Target, glutathione peroxidase from Variovorax (possibly a single domain of it): MTEETTRPPLPDHLSTDARSPHHVAAVFEFPIGIRFNGKERLDVEEYCISEGWIKVPAGKAVDRKGYPLLLKLKGTVEAYYR

Starting nanobody, numbered sequentially along the chain rather than by an antibody scheme: QVQLQESGGGLVQPGGSLRLSCAASGFTNELAYYSWVRQAPEKGLEWVSTIRWSGGLIYYKDSVKGRFTVSRDNAKNTLYLQMNSLKPEDAAQYYCARSWGVHSIGDPDAFDLRGQGTQVTVSS

Here is the predicted structure of the unmutated complex.
Amino acid sequence: MTEETTRPPLPDHLSTDARSPHHVAAVFEFPIGIRFNGKERLDVEEYCISEGWIKVPAGKAVDRKGYPLLLKLKGTVEAYYR
Amino acid sequence: QVQLQESGGGLVQPGGSLRLSCAASGFTNELAYYSWVRQAPEKGLEWVSTIRWSGGLIYYKDSVKGRFTVSRDNAKNTLYLQMNSLKPEDAAQYYCARSWGVHSIGDPDAFDLRGQGTQVTVSS
């Protein structure tokens, strides 16, 4: 069975980071919507629905090595296919 | 299946300008990062610039800041690199590439999709 026409369930915990154990490459073949506290966000790098948080880039802020800093924001998370 | 195709390379004099395009032939995920990387003869890949497809986050290698501008046109699924004030050291094969996660910014090897490249030559 090919996977190209079947959308897997969106997981409780998802990361865009390909090196994360929470990265599920198959879901990224489809448009994903994420709402945080009822409002759509387009900047989410990682979410966990059961624990109630998202991680987003802190604007242009970077660490000492030049990598973007992530902020963890606590709140209500909804994920859906668009 | 997403495919990336670069265009717009060519020969310019030092101080000249070129605009590179990278056309995506499929769905572009707003959660992905797209980068320009380049490779000069006998050198490894060098990261140049990154943009998050959703917009708003743009990063540049220090040596190109102020001279290069990356942008995207969501309606055309196309990434651009405007290169001004070109120097001989900018001559290279330029590739656009897709990557995932903020850790991939600045990493010329952290991509799962890359185009065939377009050549930029800077000569007197």

All structures and binding outcomes here were predicted by computation, and none was measured.

## Step 1: R52Y

R52Y, in CDR2, gave a large predicted loss against the starting design. The binder's Arg52 had formed a salt bridge with target Glu45, hydrogen-bonded to the backbone of Leu42 and Val44, and lain against Asp43. The tyrosine variant could not be placed reliably, probably because a neutral ring cannot replace arginine's charge and hydrogen-bond donors along this acidic stretch.

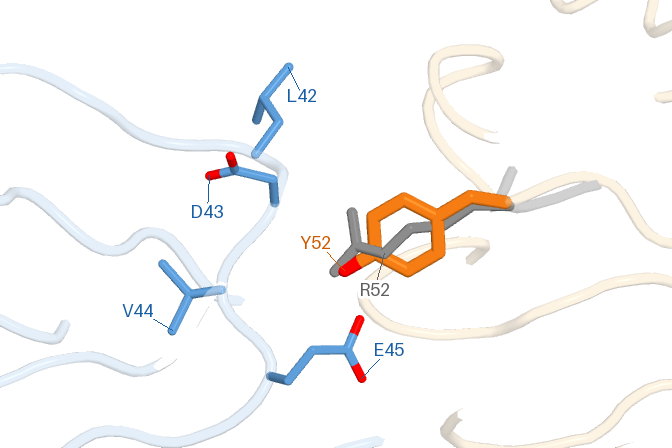
R52Y laid onto the earlier pose, with the old side chain in gray, the new one in orange and target Leu42, Asp43, Val44 and Glu45 in blue. The close-ups each come from a single predicted structure, whose polar contacts are dashed; some don't hold up in repeat predictions, and the text doesn't count them.

## Step 2: F27I+H103Q

Pairing F27I in CDR1 with H103Q in CDR3 brought a large predicted loss, and the starting design remained the current lead. The binder's Phe27 had covered target Glu29, Phe30 and Pro31, while its His103 had touched and hydrogen-bonded to target Arg19. No dependable complex emerged with both rings gone, and the effects of the edits could not be separated.

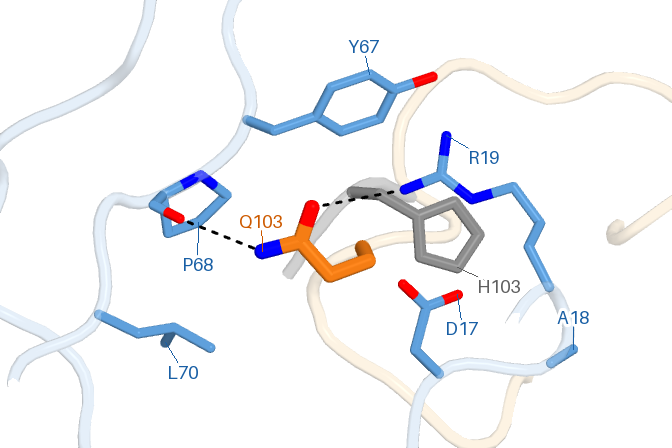
H103Q with target Asp17, Ala18, Arg19, Tyr67, Pro68 and Leu70.

## Step 3: N29S+L31Y

The CDR1 edits N29S+L31Y produced a large predicted gain and were carried forward. The binder's Leu31 had touched target Thr16 and Phe28. Tyr31 kept these contacts, reached the strand residues Ile32 and Ile34, and hydrogen-bonded to the Ile32 backbone. Ser29 only grazed target Phe28, giving up the bond that Asn29 had made to its backbone.

Elsewhere, binder Glu30 gained a salt bridge with target Arg82, and binder Trp100 met target Ala18. Tyrosine seemed the likelier contributor, since a ring tipped with a hydroxyl suits a nonpolar patch with accessible backbone, but this step did not isolate it.

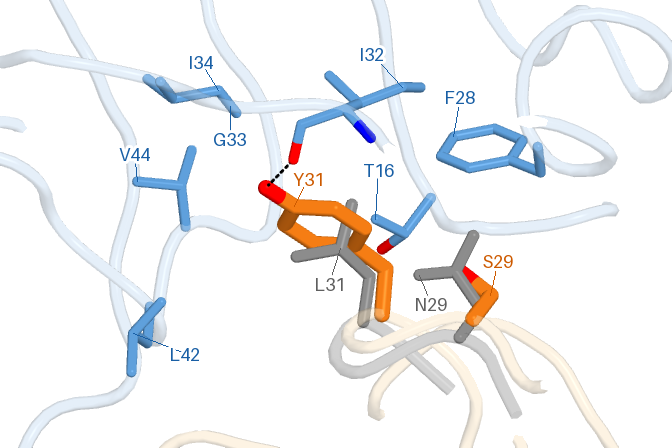
N29S+L31Y with target Thr16, Phe28, Ile32, Gly33, Ile34, Leu42 and Val44.

## Step 4: F27L

A large predicted loss followed from F27L. In the current lead, Phe27 rested on target Glu29, Phe30 and Pro31, where a helix gives way to a loop. With leucine, the binding arrangement became uncertain. Hydrophobicity alone was apparently insufficient here, and the broad, flat ring may have been what fitted this surface.

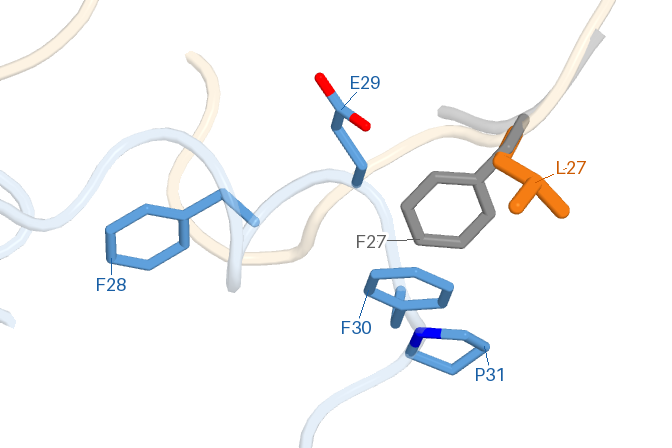
F27L laid onto the earlier pose, beside target Phe28, Glu29, Phe30 and Pro31.

## Step 5: Y33F+L57Y

Y33F in CDR1 and L57Y in CDR2 together came out as a large predicted loss. The binder's Phe33 still touched target Glu45 but lacked the hydroxyl that had hydrogen-bonded to it. Its Tyr57 kept leucine's contact with target Pro57 and added Asp43, and the nanobody shifted on the target. The missing bond, the bulkier residue at 57 or both could have been responsible.

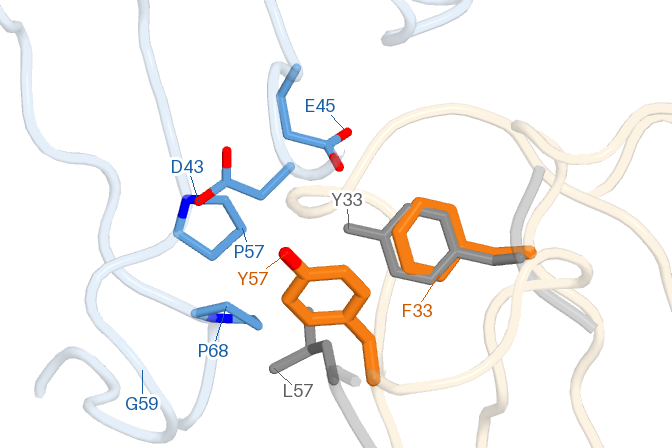
Y33F+L57Y with target Asp43, Glu45, Pro57, Gly59 and Pro68.

## Step 6: H103Y

For H103Y, the result was a large predicted loss. In the current lead, His103 hydrogen-bonded to target Asp17 and sat against Arg19 and Tyr67. The variant had no reliable placement from which to read new contacts. Tyrosine may have been too long to reproduce the polar contact of the compact imidazole between these target loops.

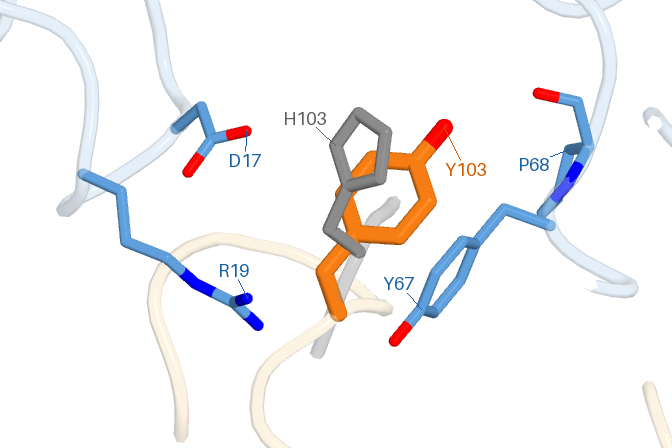
H103Y laid onto the earlier pose, near target Asp17, Arg19, Tyr67 and Pro68.

## Step 7: Y59R+S104M

Y59R+S104M, spanning CDR2 and CDR3, led to a large predicted loss. The binder's Tyr59 had leaned on target Pro68, whereas Arg59 hydrogen-bonded to the backbone of target Gly59. Met104 reached target Arg19, where serine had made no lasting contact, and the binder moved. The new contacts apparently did not make up for what was disturbed, though neither edit could be blamed alone.

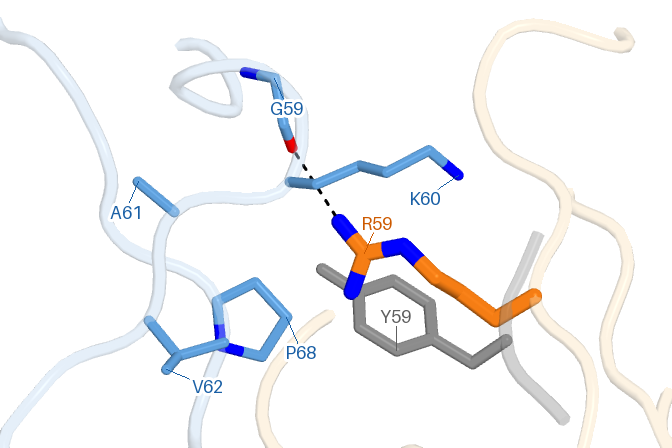
Y59R with target Gly59, Lys60, Ala61, Val62 and Pro68.

## Step 8: W100T

The CDR3 edit W100T caused a large predicted loss. The binder's Trp100 had spread across target Ala18, His23 and Phe28, while threonine found no consistent partner. Binder Val102 also lost touch with target Leu70. This suggested that the large indole both supplied contact surface and helped position the loop around it.

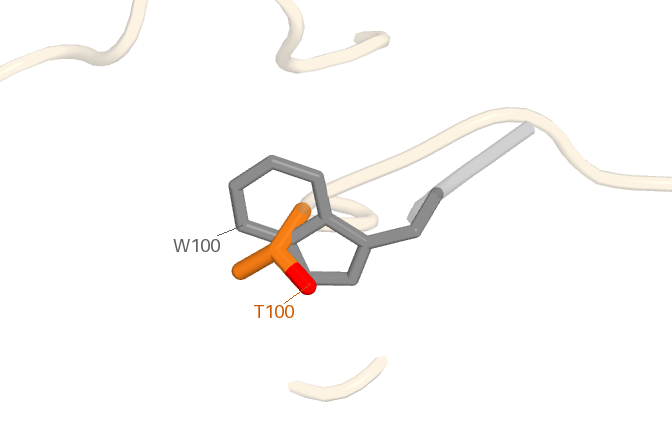
W100T with the old binder laid onto the new pose and no target residue close enough to draw.

## Step 9: L57M+V102F

Combining L57M with V102F gave a large predicted loss. The binder's Leu57 had contacted target Pro57, and its Val102 had nestled among target Glu45, Pro68 and Leu70. The edited complex was too uncertain to interpret. Crowding by a rigid phenyl ring was one possible cause, but the more flexible methionine could also have contributed.

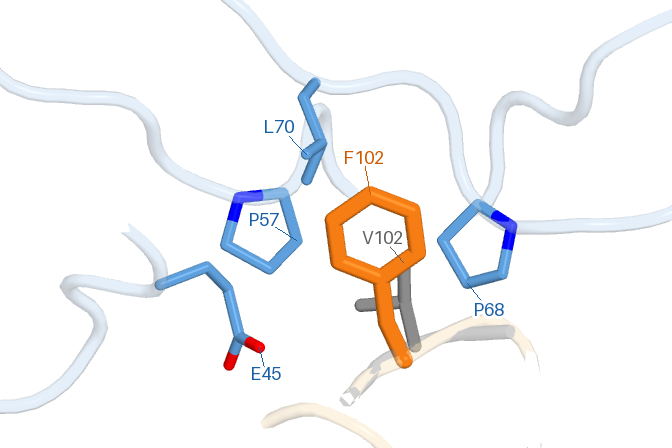
V102F laid onto the earlier pose, with target Glu45, Pro57, Pro68 and Leu70.

## Step 10: T28I

T28I, in CDR1, yielded a predicted gain and joined N29S+L31Y in the current lead. Neither threonine nor isoleucine at binder position 28 made a persistent contact with the target, so the contacts did not explain the result.

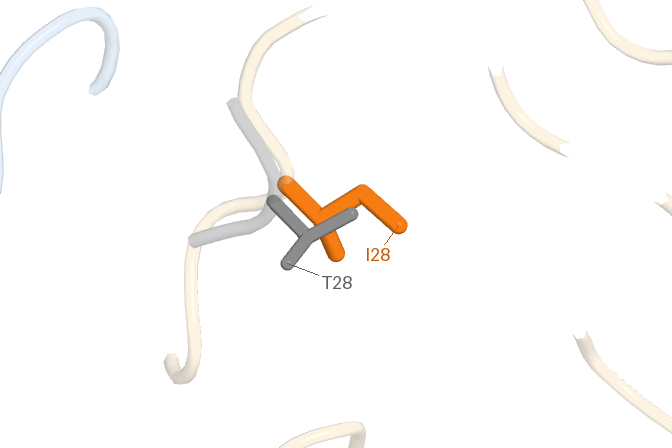
T28I, with no target residue near enough to be shown.

## Step 11: S29L

With S29L came a large predicted loss. The binder's Ser29 had only brushed target Phe28, and leucine made no stable contact. Nearby, binder Phe27 lost its hold on target Glu29, Phe30 and Pro31, although binder Tyr59 gained a hydrogen bond to the backbone of target Gly59. The bulky nonpolar side chain probably acted indirectly, disturbing the part of CDR1 that presents Phe27.

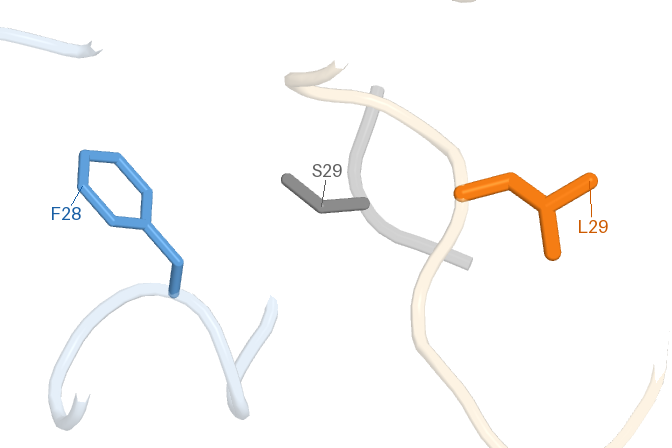
S29L beside target Phe28.

## Step 12: V102R

V102R, in CDR3, gave a predicted gain and was added to the current lead. The binder's Arg102 retained valine's contacts with target Pro68 and Leu70, dropped the one with Glu45, and hydrogen-bonded to the Pro68 backbone. Its value seemed to lie in a long nonpolar stem ending in a hydrogen-bond donor, as it formed no salt bridge.

The surroundings adjusted too. Binder Glu30 met target Leu42, binder Leu57 met target Pro68, and binder Gly101 formed a main-chain hydrogen bond with target Thr16. Binder His103 lost a hydrogen bond to target Arg19.

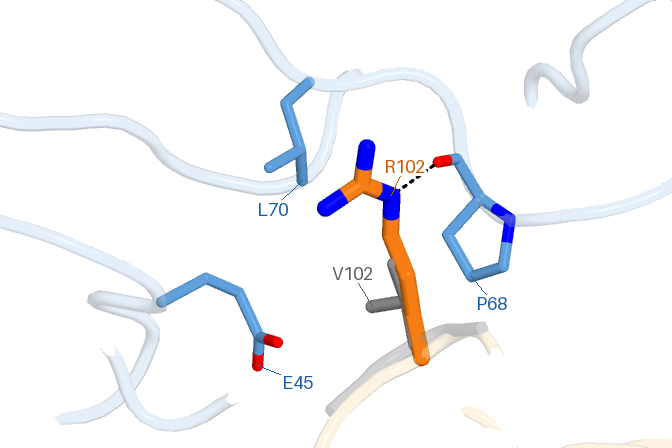
V102R with target Glu45, Pro68 and Leu70.

## Step 13: Y31W

Y31W resulted in a predicted loss. The binder's Trp31 preserved tyrosine's contacts with target Thr16, Phe28, Ile32 and Ile34, including the bond to the Ile32 backbone. It exchanged target Leu42 for Val44, Glu45 and Tyr47, and its own backbone bonded to Thr16. Binder Ser54 also gained a bond to the backbone of target Leu42.

However, the binder's Glu30, Arg52 and Leu57 lost their respective contacts with target Leu42, Asp43 and Pro68. The larger ring appeared to win contacts at the expense of the fit elsewhere.

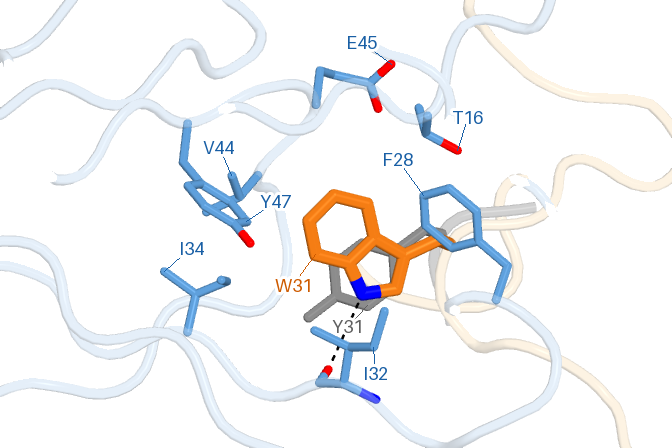
Y31W with target Thr16, Phe28, Ile32, Ile34, Val44, Glu45 and Tyr47.

## Step 14: R102Y

Against the current lead, R102Y was a predicted loss. The binder's Tyr102 stayed on target Pro68 and Leu70 and added Tyr67, but arginine's hydrogen bond to the Pro68 backbone disappeared. Binder Ser54 picked up a bond to the backbone of target Leu42. Arginine's polar contact was probably worth more than these additions.

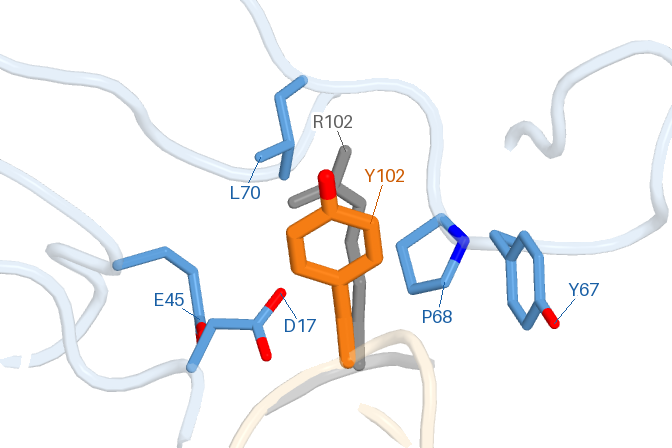
R102Y with target Asp17, Glu45, Tyr67, Pro68 and Leu70.

## Step 15: F27R

F27R produced a large predicted loss. The binder's Arg27 still lay against target Phe30 and Pro31 and formed hydrogen bonds to the backbone of Phe28 and Glu29. Binder Glu30 gained a bond to the backbone of target Ile32 but lost both Leu42 and the Arg82 salt bridge, while binder Leu57 parted from target Pro68. As with leucine, the result pointed to a preference for the aromatic ring, which added hydrogen bonds did not replace.

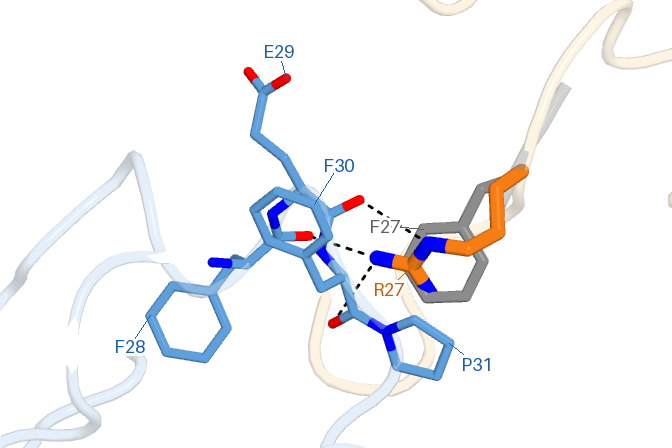
F27R with target Phe28, Glu29, Phe30 and Pro31.

## Step 16: Y31M+R102M

A large predicted loss accompanied Y31M+R102M. The binder's Met31 touched target Thr16, Phe28 and Ile32 but lost Ile34, Leu42 and the bond to the Ile32 backbone. Its Met102 contacted target Glu45, Pro57, Pro68 and Leu70 without bonding to the Pro68 backbone. Binder Glu30 also let go of target Leu42 and Arg82, and binder Leu57 of target Pro68. Nonpolar contact without a donor seemed a poor substitute, though each edit's share was unresolved.

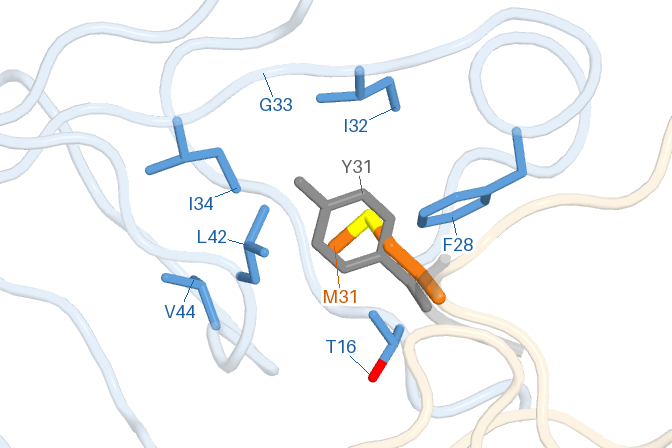
Y31M with target Thr16, Phe28, Ile32, Gly33, Ile34, Leu42 and Val44.

## Step 17: R102A

R102A came out as a predicted loss. The binder's Ala102 still touched target Pro68 but could neither bond to its backbone nor reach Leu70, and binder Glu30 lost contact with target Leu42. With both a small side chain and an aromatic one falling short, arginine's combination of reach and hydrogen bonding looked more important than size alone.

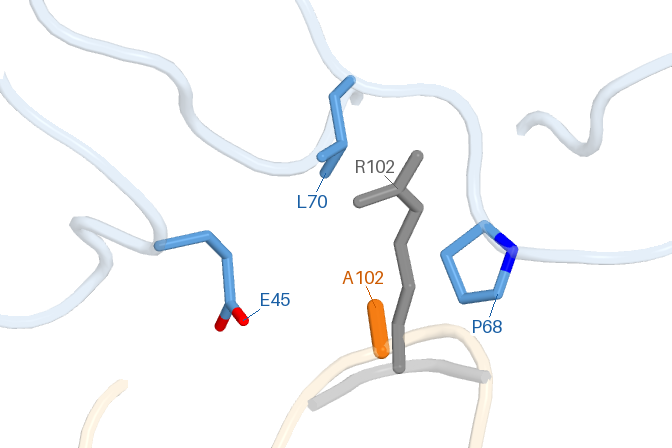
R102A with target Glu45, Pro68 and Leu70.

## Step 18: Y31L+R102V

Y31L+R102V, which restored the starting residues at both positions, gave a large predicted loss. The binder's Leu31 reached only target Thr16 and Phe28, and its Val102 returned to target Glu45, Pro68 and Leu70, with neither bonding to the target backbone. Binder Trp100 lost its contact and main-chain bond with target Ala18, and binder Gly101 its bond with target Thr16. The loss was greater than undoing step 12 alone would suggest, which supported a contribution from Tyr31 itself.

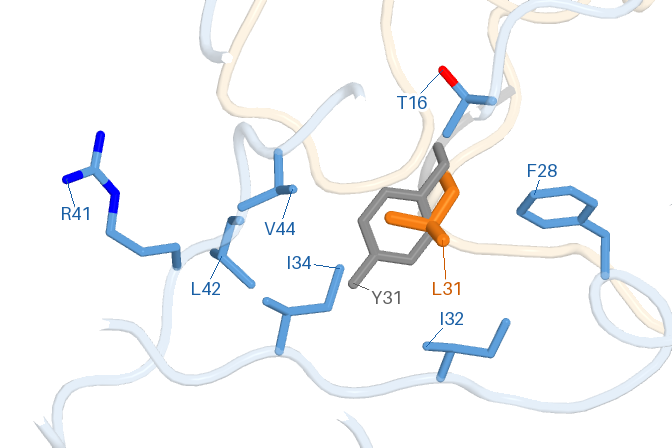
Y31L with target Thr16, Phe28, Ile32, Ile34, Arg41, Leu42 and Val44.

## The best design

The variant from step 12, carrying T28I+N29S+L31Y+V102R, ranked highest. It showed a large predicted gain over the start, and its interface was modelled with confidence.

Final sequence: QVQLQESGGGLVQPGGSLRLSCAASGFISEYAYYSWVRQAPEKGLEWVSTIRWSGGLIYYKDSVKGRFTVSRDNAKNTLYLQMNSLKPEDAAQYYCARSWGRHSIGDPDAFDLRGQGTQVTVSS

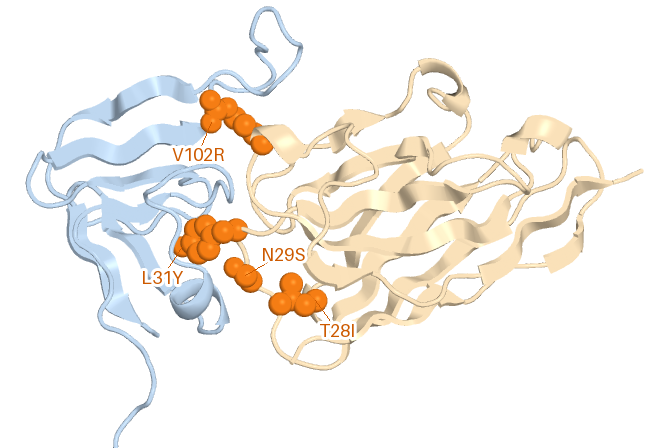
The whole final complex, with the target in pale blue, the binder in pale orange and side chains that differ from the start as orange spheres.

## What this target wants from a binder

In CDR1, the predictions favored phenylalanine at 27 over target Glu29, Phe30 and Pro31, and tyrosine at 31 to cover the patch around target Phe28, Ile32 and Ile34 while bonding to backbone. The best design also had a small serine at 29, glutamate at 30 paired with target Arg82, and isoleucine at 28, whose benefit remained unexplained.

Along the target's acidic stretch from Leu42 to Glu45, they favored arginine at binder position 52. Binder Tyr33 also bonded to Glu45, and binder Leu57 and Tyr59 covered the target's Pro57 and Pro68, but these positions were changed only in paired edits, so their requirements were less certain.

In CDR3, the preferred residues were a broad tryptophan at 100 against target Ala18, His23 and Phe28, arginine at 102 reaching the backbone of target Pro68, and a compact, polar histidine at 103 beside target Asp17 and Arg19.

The predictions argued against leucine or arginine at binder position 27, leucine at 29, tryptophan at 31, threonine at 100, alanine at 102, and tyrosine at 52, 102 or 103. Extra contacts were not enough in themselves. The favored side chains fitted their own patch, often bonded to exposed target backbone, and left the neighbouring anchors in place.